# Fitting a nanobody to a DUF1416 protein

Exposed β-strands pose a mixed chemical problem: a binder must cover nonpolar side chains while satisfying backbone groups and nearby charges. Here the target was a DUF1416 domain-containing protein from an Actinomycetes bacterium, and the binder was a nanobody. All structures and changes in binding were computed rather than measured.

Target sequence: MCGANPERTQTGDYAITGTVAVDGVRRPGAYVRLLDKDGEFVAESPTSREGSFAFFAAPGDWTVRLILPTGSIDRRTVLTEKGGASVEFAV

Starting nanobody: QVQLQESGGGLVQAGGSLRLSCAASGSTVSDNNMGWYRQAPGKQRELVAVIFRSREHYADSVKGRFTISRDNAKNTVYLQMDSLRPEDTAVYYCNAQKASYTGESYWGQGTQVTVSS

The predicted pose of the binder on its target:
């Protein structure tokens, strides 16, 4: 039953932000996915014209996945109540 | 079922202003990560602005010129676009992402914004 377990609600006021650069150049329109601690898809976004992205989420362990034609790259991060987390991709 | 309808696009001179609206049904805007995205012809869709509760985030190219806001009573999200430039020309899409383990995401049909110099 979808959505029945409140412990899997990923809503929150804290930001996971970051940038994507490929060969030293900020990459617009690159797809970034947010995955929860169990690897389940939560959200995705293309990057901005400046190669930036942002997700709002609850505190916890997260994986940010950059999707490129050549494959995907994961970065794990921890979002705490102290503030947001920053994740950078320089590939 | 969540449905999003964008409106407010059009043709405007550089330096002008437009206000886009995204009316939602089937879910409340306050319960979703709401965002505006844009896609110019031949380009990939790119992030413009996102809002959740009291938090906002803007792409650097629009920061200081665009403002995302929400009216919970009307169940609508807005994008106020000031000091428009020709490079802001694109189809603007509204997105709602329900933060749940299923990752539900909904897109509107888009509204065209054209900025002439």

Numbering ran sequentially along each chain, without an antibody scheme. In the starting framework, binder Leu47 made a backbone hydrogen bond with target Thr47, and binder Glu46 formed a salt bridge with target Arg49. Among the complementarity-determining regions (CDRs), CDR2 covered target Phe56 and CDR3 reached target Ala43 and Glu44. Each step altered the parent sequence, meaning the best design so far.

## 1. E56K

Per the model, E56K probably impaired recognition of the target. Binder Glu56, in CDR2, had only grazed target Phe56, yet the lysine variant had no reliable placement. So faint a contact did not explain the loss, and glutamate stayed.

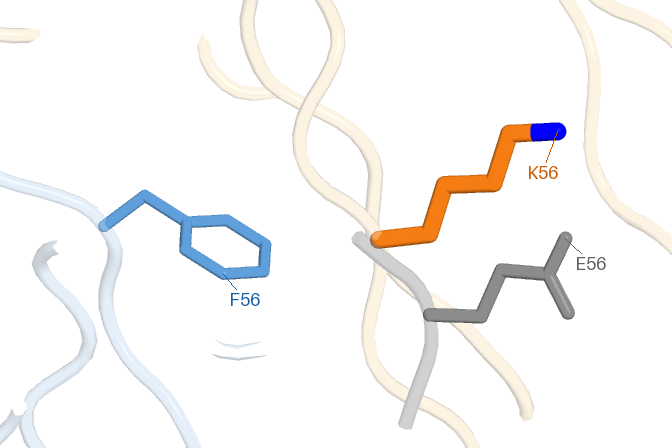
E56K beside target Phe56, with the old side chain gray, the new one orange and the target blue. Here and below, any dashes link polar atoms that lie close in one sampled model; the discussion ignores those that don't recur across predictions.

## 2. E104K

Predicted binding after E104K moved sharply upward from the parent sequence. Neither residue at this CDR3 position touched the target steadily, so contacts offered no explanation. Reversing the charge may have improved long-range attraction to a largely acidic site. Lys104 was carried forward.

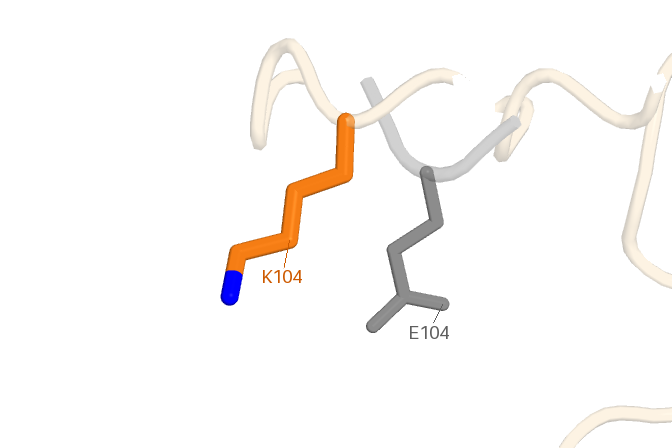
E104K, with no target residue near enough to draw.

## 3. N33I/F52Y

The computed verdict on N33I/F52Y was a large loss. Binder Asn33 in CDR1 had brushed target Phe56, while binder Phe52 in CDR2 had packed against it. The variant could not be positioned with confidence and was dropped. Burying a tyrosine hydroxyl may have been costly, but either substitution could have been responsible.

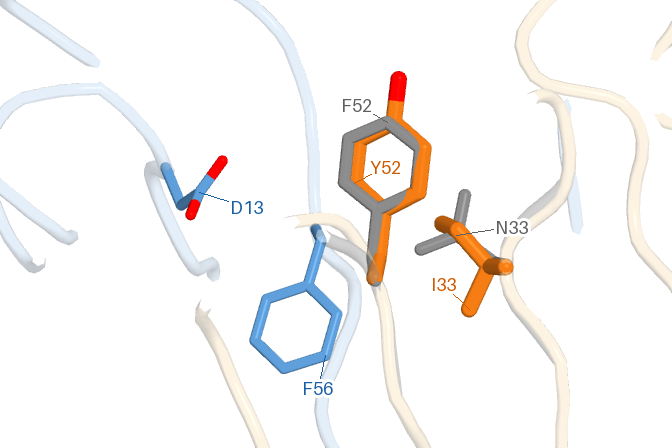
N33I/F52Y laid onto the parent pose, with target Asp13 and Phe56.

## 4. Q97W

There was reason to expect that Q97W made binding much weaker. Binder Gln97, in CDR3, had rested on target Ala43 and hydrogen-bonded to the backbone of target Glu44. Tryptophan gave no convincing complex, plausibly because its bulky ring could not reproduce that bond in the space available. Glutamine remained.

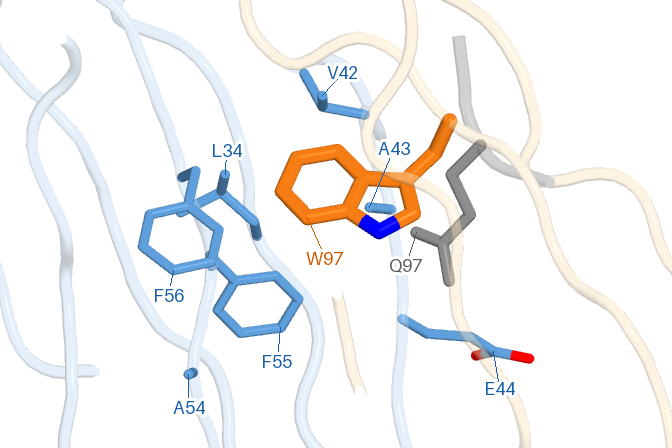
Q97W among target residues including Val42, Ala43, Glu44 and Phe56.

## 5. A99P/Y101R

Modelled affinity increased following A99P/Y101R. In CDR3, Ala99 had lacked a steady partner, whereas proline lightly touched target Gln10, Thr11, Val42, Ala43 and Phe56. Binder Tyr101 had leaned on target Val42; arginine instead lay against target Glu40 and made a backbone hydrogen bond with target Gln10.

Proline may have stiffened the loop, and arginine may have suited its acidic neighbor, but their contributions were not separated. Both joined Lys104 in the parent sequence.

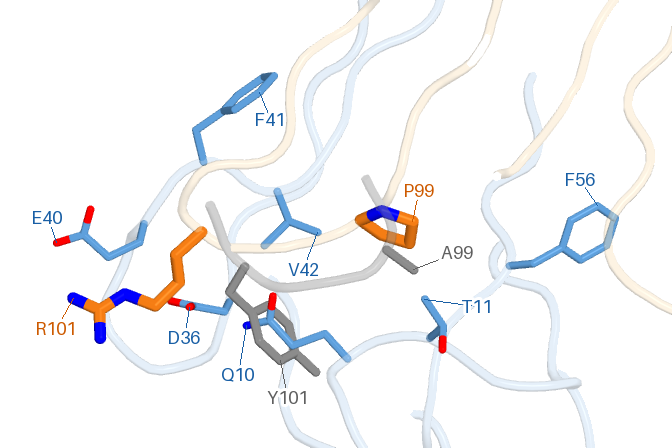
A99P/Y101R with target residues including Gln10, Thr11, Glu40 and Val42.

## 6. S100F

According to the model, S100F probably impaired recognition. Binder Ser100, in CDR3, had skimmed target Gln10, Phe41 and Val42, while phenylalanine grazed only Val42. Binder Arg101 also lost its packing against target Glu40, suggesting that the larger side chain shifted the loop. Serine was retained.

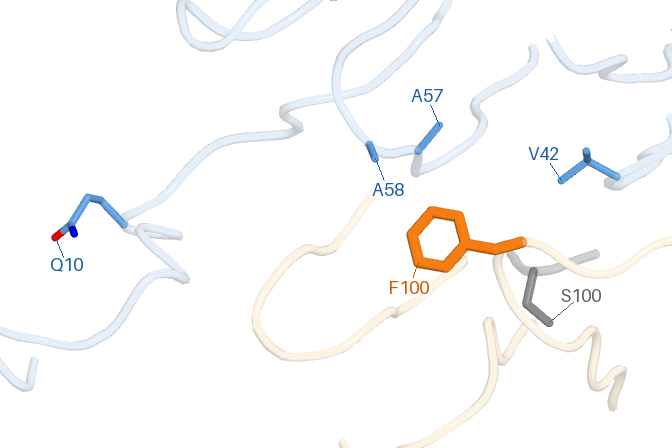
S100F with target Gln10, Val42, Ala57 and Ala58.

## 7. H57F/A59Y

After H57F/A59Y, predicted binding moved steeply downward. In CDR2, His57 had sat against target Ala54, and Ala59 had lightly touched target Ser48 and Glu50. No dependable arrangement emerged, and the pair was discarded. Tyrosine might have crowded the space around the small alanine, although the histidine replacement could also have mattered.

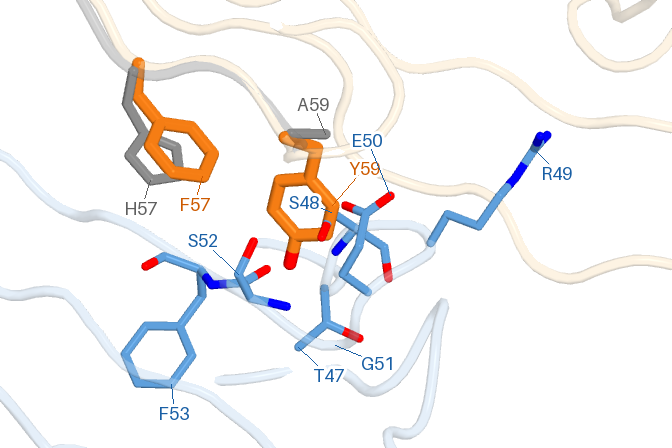
H57F/A59Y overlaid on the parent pose, beside target residues Thr47 through Phe53.

## 8. K98R

The prediction for K98R was essentially no change in binding. Binder Lys98, in CDR3, had marginal contact with target Thr11 and Val42, and arginine with Val42 alone. Conserving the charge at a lightly engaged position probably disturbed little. The parent sequence kept lysine.

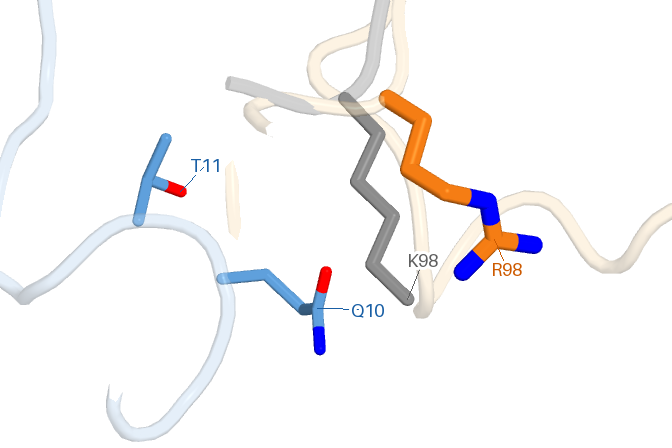
K98R near target Gln10 and Thr11.

## 9. F52L/S100V

F52L/S100V was expected to make binding far weaker. In the parent sequence, Phe52 packed against target Thr11, Gly12 and Phe56, while Ser100 merely brushed target Gln10, Phe41 and Val42. The variant found no trustworthy placement and was set aside. Losing the aromatic ring was a plausible cause, though valine's share was unknown.

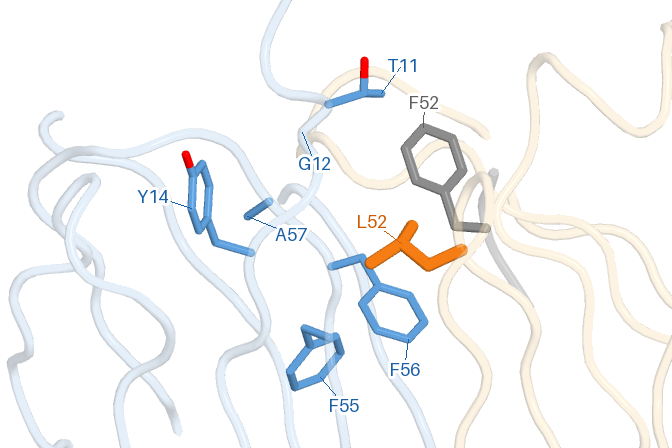
F52L laid onto the parent pose, with target residues including Thr11, Gly12 and Phe56.

## 10. H57Y/R101Y

Computed affinity was roughly maintained following H57Y/R101Y. Binder Tyr57 kept histidine's contact with target Ala54, added packing against target Thr17 and Phe53, and hydrogen-bonded to target Ser52. Binder Tyr101 rested on target Asp36, giving up arginine's contacts with target Gln10 and Glu40.

A gain in CDR2 may have offset a loss in CDR3, or both substitutions may have been nearly neutral. Neither was adopted.

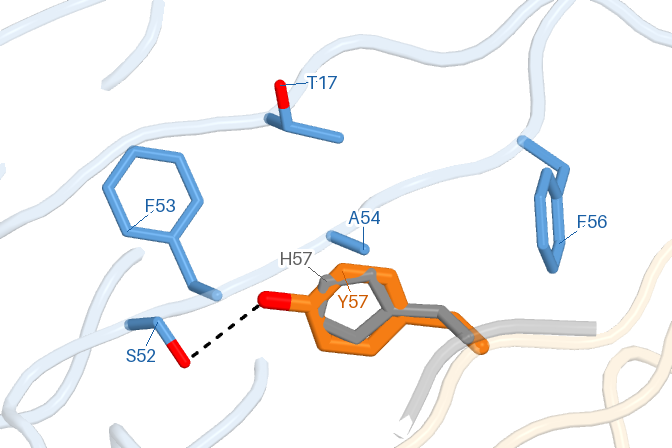
H57Y with target Thr17, Ser52, Phe53, Ala54 and Phe56.

## 11. R53D/G103P

Per the model, R53D/G103P probably impaired recognition severely. Binder Arg53, in CDR2, had lain against target Asp13, and binder Gly103, in CDR3, had just reached target Phe41. The variant lacked a reliable bound position and was rejected. Repulsion between the two aspartates was a reasonable suspicion, but this step could not separate it from proline's effect.

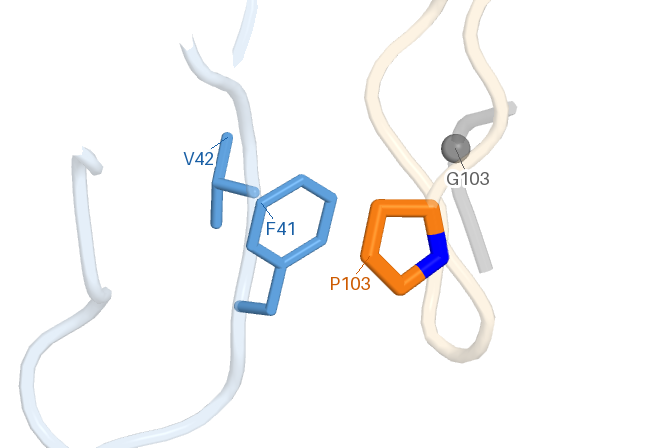
G103P overlaid on the parent pose, near target Phe41 and Val42.

## 12. I51W

Modelled binding fell far below that of the parent sequence after I51W. Binder Ile51, in CDR2, had scarcely met target Phe56, yet tryptophan left the complex uncertain. Direct contact explained little; the larger ring may have disturbed the structure supporting binder Phe52. Isoleucine stayed.

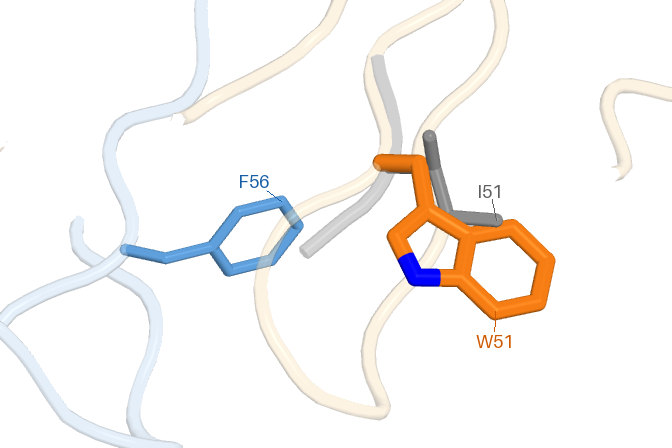
I51W laid onto the parent pose, beside target Phe56.

## 13. F52I

The computed call for F52I was a large loss. With isoleucine replacing the CDR2 ring that had covered target Thr11, Gly12 and Phe56, the binder could not be placed convincingly. This lone substitution suggested that hydrophobicity was insufficient and that the flat aromatic shape mattered. Phe52 was kept.

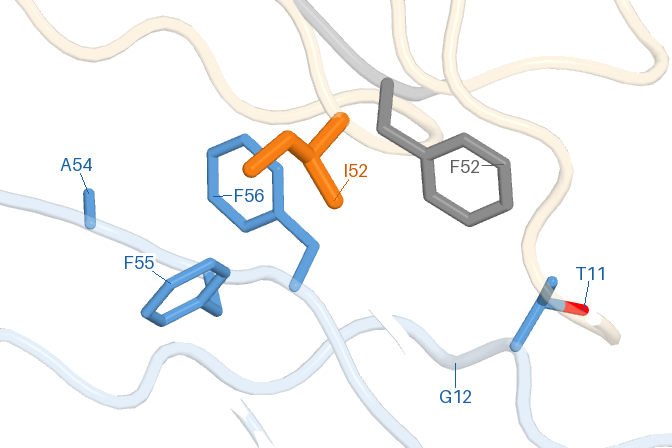
F52I overlaid on the parent pose, with target residues including Thr11, Gly12 and Phe56.

## 14. G103P

There was reason to expect weaker binding from G103P alone. Proline packed against target Phe41 and Val42, where the CDR3 glycine had only grazed Phe41, but binder Arg101 lost its packing against target Glu40. Restricting the backbone may have cost more than the new contacts returned, and glycine stayed. The larger loss in step 11 implied that R53D had done additional harm.

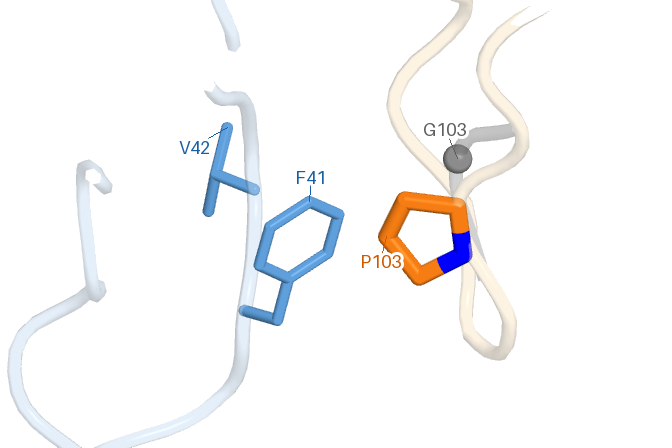
G103P with target Phe41 and Val42.

## 15. F52P

Predicted affinity decreased greatly following F52P. No credible binding geometry replaced the packing of binder Phe52 against target Thr11, Gly12 and Phe56. Proline removed both the aromatic ring and a backbone hydrogen-bond donor, and either loss might have hurt CDR2. The parent sequence was unchanged.

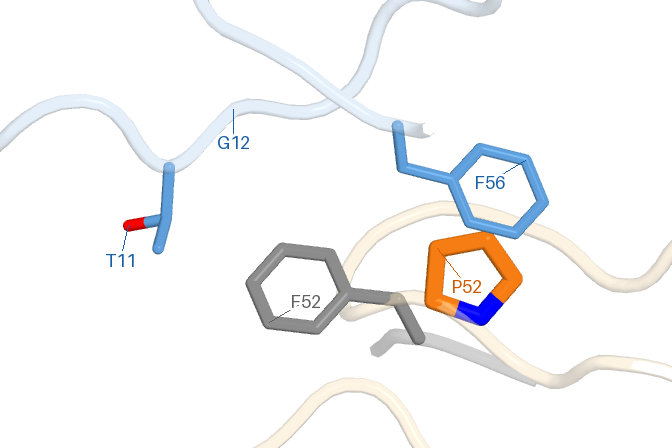
F52P laid onto the parent pose, with target Thr11, Gly12 and Phe56.

## 16. I51M/G103V

The model indicated that I51M/G103V probably damaged recognition badly. Binder Ile51 in CDR2 and Gly103 in CDR3 had made only glancing contact with target Phe56 and Phe41, respectively, yet the variant's placement was unreliable. Altered loop shape seemed likelier than lost contact, though neither substitution was isolated. Both were discarded.

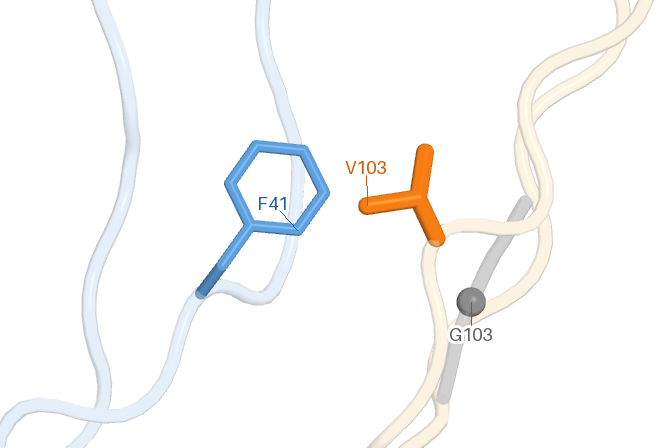
G103V overlaid on the parent pose, beside target Phe41.

## The resulting design and its lessons

The best design carried A99P/Y101R/E104K. It was predicted to bind far better than the starting nanobody, with moderate confidence in its interface.

Final sequence: QVQLQESGGGLVQAGGSLRLSCAASGSTVSDNNMGWYRQAPGKQRELVAVIFRSREHYADSVKGRFTISRDNAKNTVYLQMDSLRPEDTAVYYCNAQKPSRTGKSYWGQGTQVTVSS

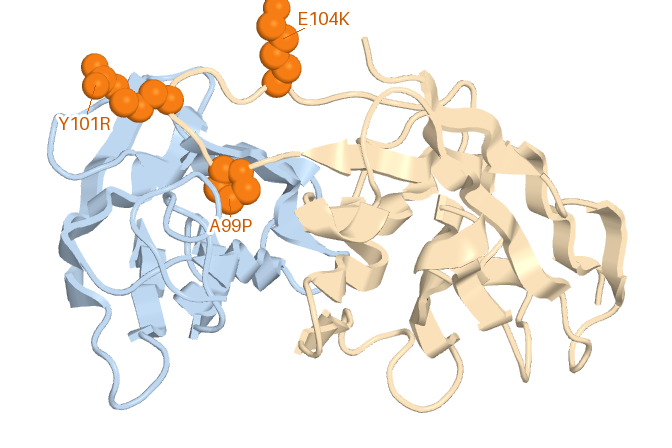
The final complex, with the target pale blue, the binder pale orange and the substituted side chains as orange spheres.

The predictions favored an interface shared among the framework, CDR2 and CDR3. Binder Glu46, Leu47, Asp60 and Ser61 supplied a salt bridge and hydrogen bonds along target Thr47 to Glu50, although none was varied. In CDR2, the preference was for phenylalanine at 52 against target Phe56, isoleucine at 51, glutamate at 56 and probably arginine at 53 beside target Asp13.

In CDR3, the predictions favored glutamine at 97 to bond with the target backbone, small residues at 100 and 103, and Pro99 with Arg101 as a pair. The clearest modelled gain came from lysine replacing glutamate at 104, without any steady contact. The predictions argued against aliphatic replacements for binder Phe52, bulky rings at binder positions 51, 97 and 100, and probably an acid facing target Asp13. Positive charge was not favored everywhere, as E56K showed.